A nanobody against a DUF1048 domain, mutant by mutant

The starting design was a 113-residue nanobody set against a largely helical surface of a DUF1048 domain-containing protein from unclassified Bacillota. Every structure and every change in binding described here came from computer prediction, with nothing measured at the bench.

Target sequence: MVEELMNRYWDMAMESGPDLEGFVKRAAAGEFGPVSRADITAFLREVEAITIANIETKASEGGVFARMKDEVIQETRAQINELIEKYGEM

Starting nanobody: QVQLQESGGGLVQPGGSLRLSCAASGTIFGYLRAGWYRQAPGKERELVASIRLLGRTIYAESVEGRFTISRDNVKNTLYLQMNSLKPEDTAMYYCRDDSTESWGQGTQVTVSS

Folding the sequences together gives this model.
């Protein structure tokens, strides 16, 4: 299930831009079939990990990403935790 | 060097609508914060709307419910849909991309009865 959610999210993000909360709402509403709160949590943790890794890679190149790395990672973690609280399992 | 070009401003009556566009000459809106700011004569530039890395949107209190920020990563374009416009919305509107620290040249929005 998590791999299927990742594939669907990536396709949506490529077509219309990332909208993680919008995607999670659709998943929770059953638009992609039965999706448990545990599935949503695992999906969100995977998105978090990939996003932070990308931020760190860009930051290692210097420039604005290096200056903003900690703030952007903090914002990412905060958004993921908020969505897990709403749609996942704490 | 990334260039940002705003368009879609103009003169409208109160209650009217406008859609602003910000075209970018490079690949930018996907990794950091992008947003719309405005500056009225004699005032400081203020945040109107922002879209974050994972698509979270943030709005100034004065525009929430009336304005909608969005983006199209294929066209590399940032949008601001402005509904229920008020005279207080009159300003020069600028787009910004934090990942390149770039500003556009601005587009004027004038709301006048």
């Amino acid at each position: 299930m998590v791999e299927e959610l990742m594939n669907r999210y990536w396709d949506m993000a490529m077509e219309s831009g990332p909208d993680l909360e919008g995607f999670v709402k659709r998943a929770a509403a059953g638009e992609f079939g039965p999706v448990s709160r545990a599935d949503i949590t695992a999906f969100l943790r995977e998105v978090e990990a990939i996003t932070i890794a990308n931020i760190e890679t860009k930051a290692s190149e210097g420039g604005v990403f290096a200056r903003m790395k900690d703030e952007v990672i903090q914002e990412t973690r905060a958004q993921i935790n908020e969505l897990i609280e709403k749609y996942g399992e704490m | 060097q990334v260039q940002l070009q705003e368009s879609g401003g103009g003169l409208v009556q109160p209650g009217g609508s406008l859609r602003l566009s910000c075209a970018a000459s490079g690949t930018i809106f996907g990794y950091l914060r992008a947003g719309w700011y405005r500056q009225a004569p004699g005032k400081e530039r203020e945040l109107v709307a922002s879209i974050r890395l994972l698509g979270r949107t943030i709005y100034a209190e004065s525009v929430e419910g009336r304005f909608t920020i969005s983006r199209d990563n294929v066209k590399n374009t940032l949008y601001l849909q402005m509904n229920s416009l008020k005279p207080e919305d009159t300003a020069m509107y600028y787009c910004r991309d934090d990942s390149t620290e770039s500003w556009g040249q601005g587009t004027q929005v004038t709301v006048s009865s």

Residues were numbered sequentially along each chain, not by an antibody scheme. The nanobody's CDR1 and CDR3 loops lay over the target's Val64 to Glu75 stretch, with salt bridges to Arg67, Glu71 and Glu75. CDR2 reached across to the target's Leu20, Thr51, Ile55, Gln79 and Glu82. Each mutant was made from the best design so far, the parent, and compared with it. Mutations were always in the nanobody.

The first mutant changed arginine 52 to phenylalanine in CDR2, where the arginine only grazed the target's Glu75. This was predicted to be harmful, and the model could not place the nanobody reliably. Removing a positive charge beside an acidic patch, with nothing to replace it, may have been the cost.

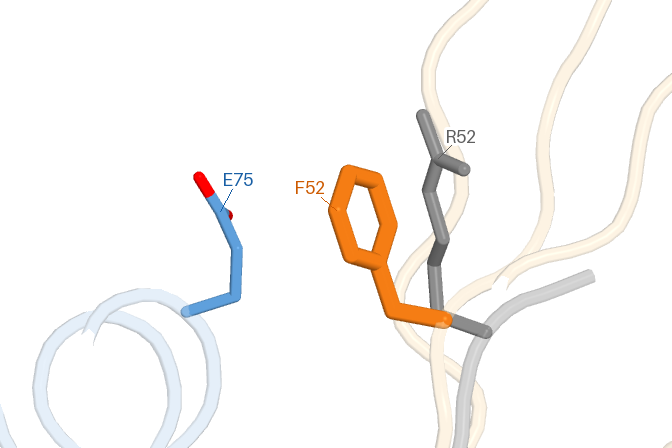
Arginine 52 to phenylalanine near Glu75, with the old side chain in gray, the new one in orange and target residues in blue. These views use one predicted model apiece and draw its polar contacts as dashes; a bond that most other predictions lack is treated as absent in the text.

The second combined leucine 32 to glutamate, leucine 53 to phenylalanine, glycine 55 to threonine and serine 99 to isoleucine. On the target, Leu32 had rested on Val64, Phe65 and Val72, Leu53 on Thr51 and Ile55, and Ser99 on Phe65, while Gly55 skimmed Pro18 and Asp19. The modelled interface deteriorated, leaving no dependable pose. A charge on a hydrophobic patch was one suspect, but no single mutation could be blamed.

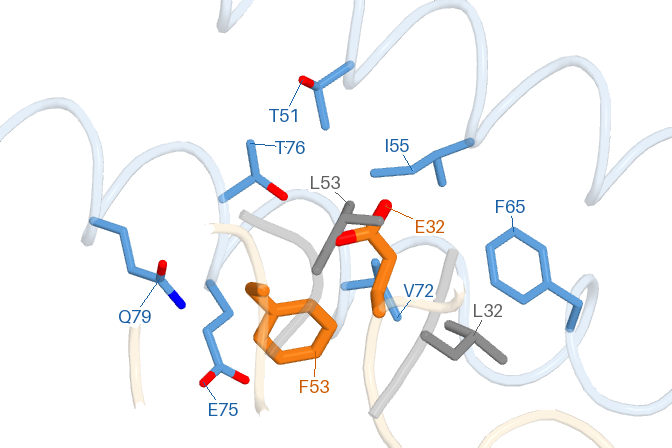
Leucine 53 to phenylalanine and leucine 32 to glutamate, with target residues including Thr51, Ile55, Phe65 and Val72.

Next came tyrosine 31 to phenylalanine, leucine 32 to aspartate, aspartate 98 to arginine and glutamate 101 to arginine. Tyr31 had shared the target's Phe65 with Leu32, Asp98 had brushed Val64 and Met68, and Glu101 had touched Val64 and paired with Arg67. The set was predicted to be harmful, and its placement was uncertain. Either the charge at 32 or an arginine facing Arg67 could have contributed.

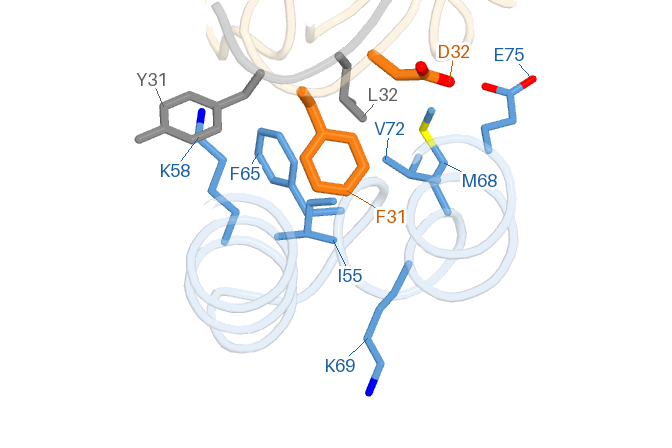
Tyrosine 31 to phenylalanine and leucine 32 to aspartate, with target residues including Phe65, Met68 and Val72.

Another mutant carried tyrosine 31 to glutamate, leucine 32 to arginine, arginine 33 to threonine and glycine 55 to serine. Alongside the hydrophobic contacts of Tyr31 and Leu32, Arg33 had lain on the target's Met68 and formed salt bridges with Glu71 and Glu75. Here the modelled interface deteriorated sharply, and no convincing pose emerged. CDR1 had probably given up both its packing and its charge pairing at once.

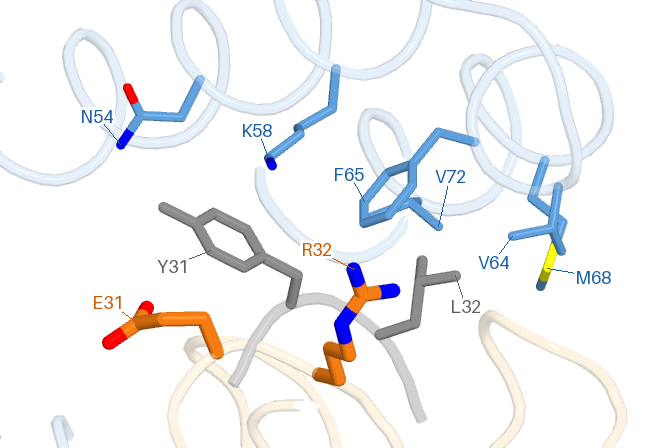
Tyrosine 31 to glutamate and leucine 32 to arginine, overlaid on the parent's pose near target Val64, Phe65, Met68 and Val72.

Leucine 32 to tryptophan was then tried alone, at the same spot against the target's Val64, Phe65 and Val72. It was predicted to be helpful, and this mutant became the parent. The indole kept Phe65 and Val72, left Val64, and reached Ile55, Lys58, Met68 and Lys69. Elsewhere, Arg52 gained a salt bridge with Glu75 and Glu101 slipped off Val64. The large ring probably filled a hydrophobic space between helices that leucine only partly occupied.

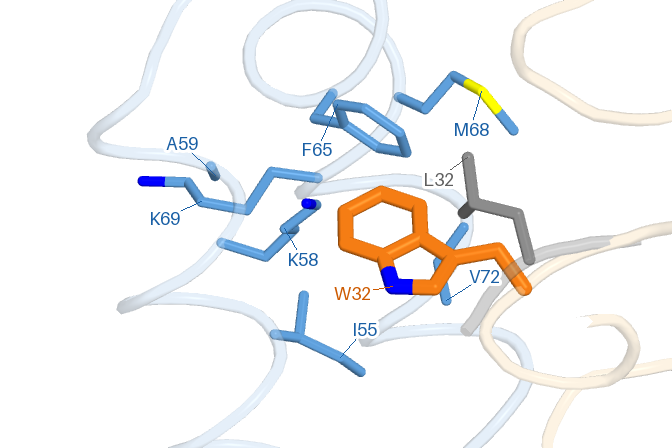
Leucine 32 to tryptophan among target Ile55, Lys58, Phe65, Met68, Lys69 and Val72.

Glycine 55 to isoleucine added a side chain where CDR2 just skirted the target's Pro18 and Asp19. The prediction was that this was very harmful, with no trustworthy pose. A branched, greasy residue may have suited neither the loop's turn nor the nearby aspartate.

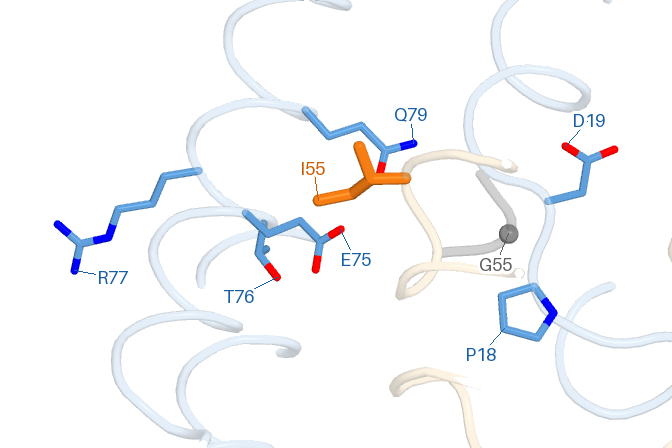
Glycine 55 to isoleucine, overlaid on the parent's pose near target Pro18 and Asp19.

Next door, leucine 54 to histidine replaced a residue that lay against the target's Leu20 and Gln79 and made a main-chain hydrogen bond with Leu20. The modelled interface improved, and the histidine was carried forward. It preserved that bond, added hydrogen bonds to Tyr9 and Thr51, and nestled against Tyr9, Trp10, Leu20 and Val47, although Leu53 lost Thr51. This pocket mixed hydrophobic walls with hydroxyl groups, and an imidazole could plausibly satisfy both.

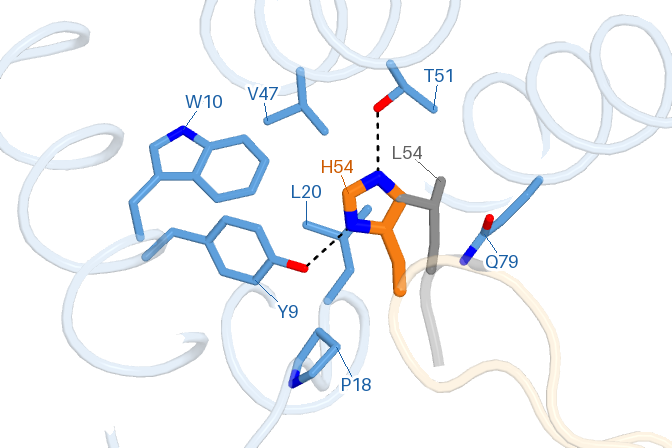
Leucine 54 to histidine with target Tyr9, Trp10, Leu20, Val47 and Thr51.

Leucine 53 to phenylalanine was now tested by itself, at a position resting on the target's Ile55. It was predicted to be strongly harmful, and the nanobody found no settled position. The rigid ring was perhaps too bulky for the space.

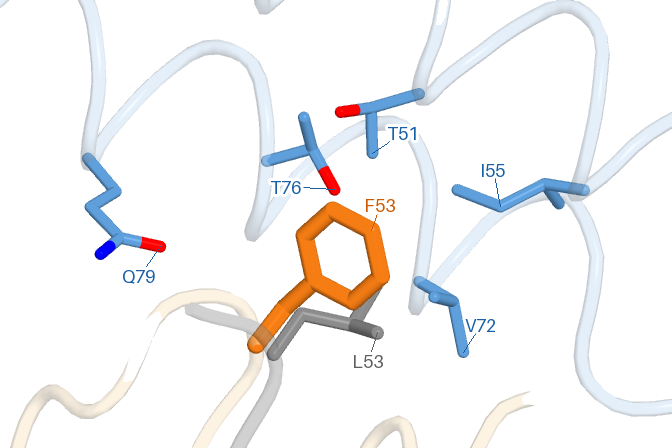
Leucine 53 to phenylalanine with target Thr51, Ile55 and Val72.

Arginine 52 to alanine took away the side chain that now paired with the target's Glu75. The modelled interface deteriorated badly, with no reliable pose. Alanine offered neither charge nor much surface, which likely left Glu75 poorly partnered.

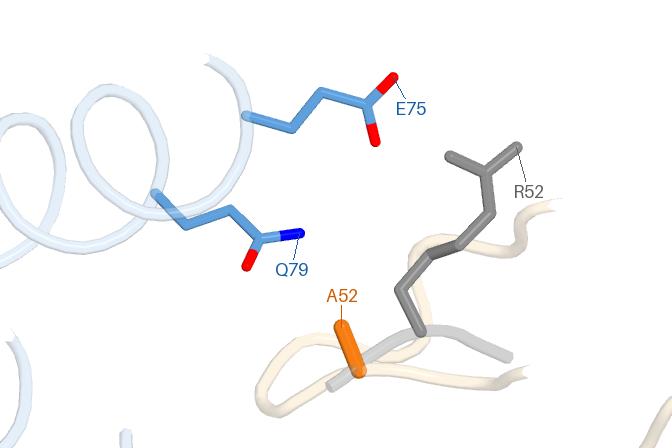
Arginine 52 to alanine near target Glu75 and Gln79.

In CDR3, aspartate 98 to tyrosine altered a residue then lying against the target's Phe65 and Met68. This mutation was predicted to be harmful. The tyrosine made only glancing contact with Val64 and Met68, while Ser99 took over Phe65, so the extra bulk apparently bought no useful packing.

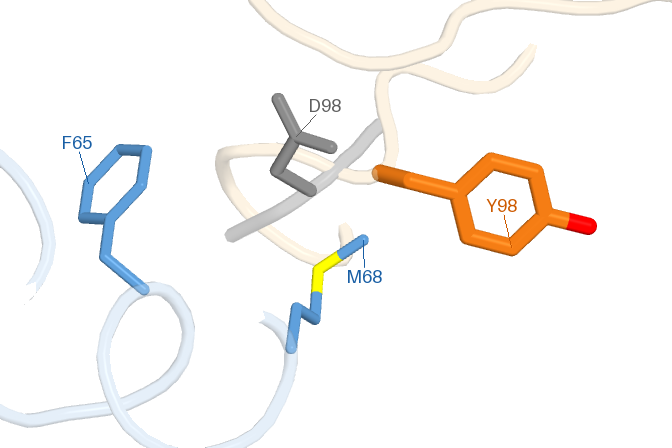
Aspartate 98 to tyrosine beside target Phe65 and Met68.

Serine 99 to aspartate changed the neighboring residue, which lightly touched the target's Val64 and Phe65. The modelled interface improved, giving a new parent. Asp99 itself remained peripheral, but Thr100 settled on Val64, and Glu101 met Met68 and regained its salt bridge with Arg67. Meanwhile Arg33 left Met68, and Asp98 drew back from Phe65 and Met68. The benefit may have come from a shift in CDR3, since the aspartate's own contacts did not explain it.

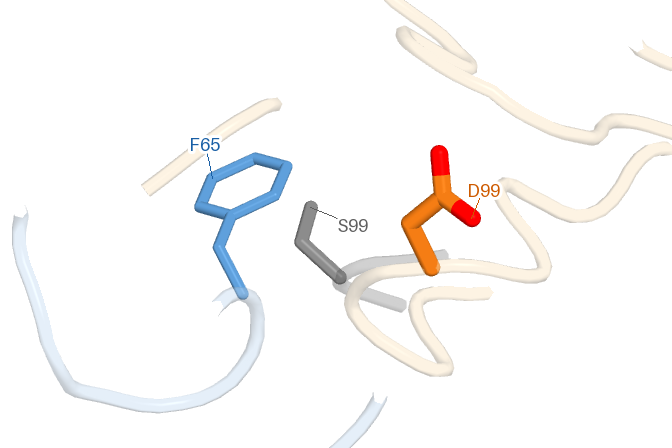
Serine 99 to aspartate near target Phe65, with the old nanobody overlaid on the new pose.

Arginine 33 to lysine kept the charge of a CDR1 residue that bridged the target's Glu71 and Glu75 and touched Val72. It was predicted to be harmful. The lysine held no lasting contact, and CDR3 traded some of its own. In this setting, a single amino group seemed unable to replace a guanidinium spanning both glutamates.

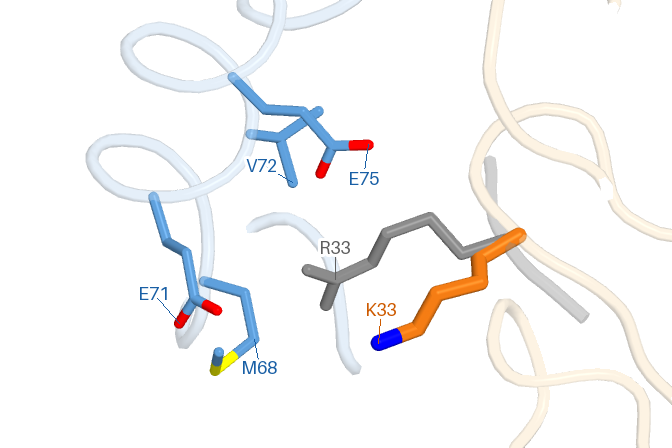
Arginine 33 to lysine with target Met68, Glu71, Val72 and Glu75.

Leucine 53 to valine shortened the side chain that sat on the target's Ile55. The modelled interface deteriorated. Val53 made a backbone hydrogen bond to Gln79 but no longer reached Ile55, while Trp32 lost Met68 and Glu101 lost Arg67 and Met68. Together with the phenylalanine result, this suggested a site sized for leucine.

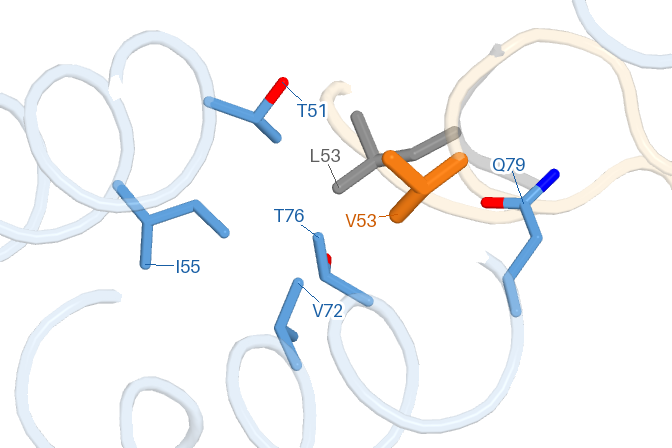
Leucine 53 to valine with target Ile55, Val72 and Gln79.

Aspartate 98 to tryptophan went in where the aspartate was now scarcely in contact with the target's Met68. The change was predicted to be harmful. The indole did lie on Met68, and other contacts appeared, but Tyr31 lost Phe65, His54 lost Val47 and Thr100 lost Val64. As with tyrosine, a large ring here seemed to disturb more than it added.

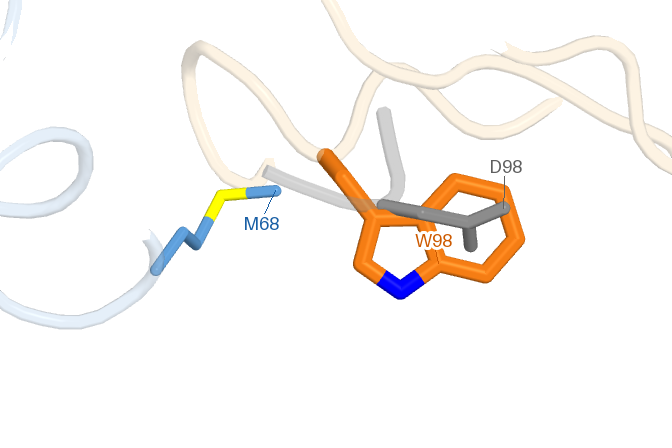
Aspartate 98 to tryptophan beside target Met68.

Histidine 54 to lysine replaced the ring that hydrogen-bonded to the target's Tyr9 and Thr51 in the pocket by Leu20. The modelled interface deteriorated severely, and no credible pose remained. A flexible, charged chain was probably a poor match for a largely hydrophobic pocket.

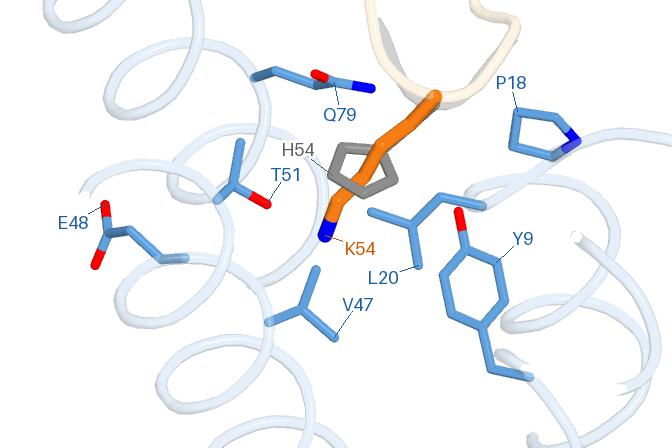
Histidine 54 to lysine, overlaid on the parent's pose near target Tyr9, Leu20, Val47 and Thr51.

One mutant brought together arginine 33 to lysine, arginine 52 to phenylalanine, glycine 55 to asparagine and isoleucine 58 to lysine. Arg33 had paired with the target's Glu71 and Glu75 and Arg52 with Glu75, while Gly55 hovered by Pro18 and Ile58 had no steady partner. The combination was predicted to be helpful and was kept. Lys33 paired with Glu71, Lys58 with Glu75, Phe52 lay across both glutamates, and Asn55 rested on Asp19. Leu53 and His54 added contacts, while Tyr31 and Thr100 lost theirs. The mutations at 33 and 52 had each been predicted harmful alone, in earlier parents. Lys58 may have restored the missing charge, but no mutant isolated its contribution.

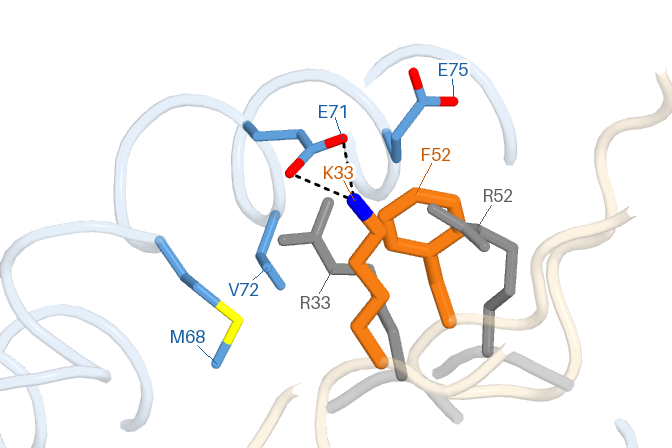
Arginine 33 to lysine and arginine 52 to phenylalanine with target Met68, Glu71, Val72 and Glu75.

That mutant was the best overall, with a confidently modelled interface predicted to be far better than the starting one. It carried Trp32, Lys33, Phe52, His54, Asn55, Lys58 and Asp99.

Final nanobody: QVQLQESGGGLVQPGGSLRLSCAASGTIFGYWKAGWYRQAPGKERELVASIFLHNRTKYAESVEGRFTISRDNVKNTLYLQMNSLKPEDTAMYYCRDDDTESWGQGTQVTVSS

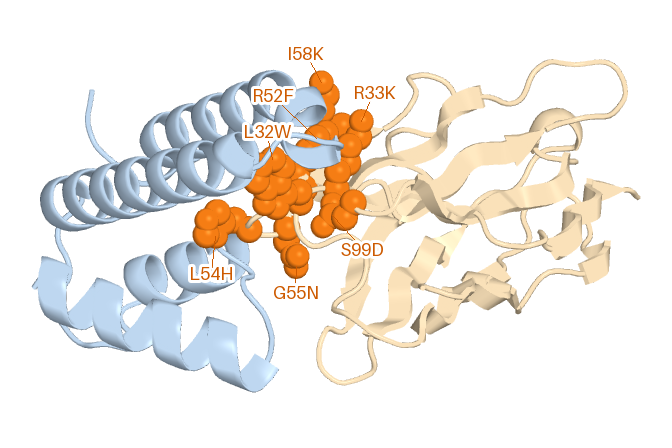
The final complex, with the target in pale blue, the nanobody in pale orange and the side chains that differ from the start as orange spheres.

For this target, the predictions favored a large aromatic at nanobody position 32, against the target's Ile55, Phe65, Met68 and Val72. They favored leucine at 53, and at 54 a histidine able both to pack and to hydrogen-bond with Tyr9 and Thr51. The target's acidic Glu71, Glu75 and Glu82 were best met by positive side chains, finally Lys33, Arg56 and Lys58. In CDR3, aspartate was preferred at 99, with Glu101 facing the target's Arg67.

The predictions argued against resizing Leu53, lysine at 54, isoleucine at 55, large rings at 98, and taking positive charge away from Glu75 without replacing it. Charged residues at 32 also looked unwise, though they were only ever tested alongside other mutations.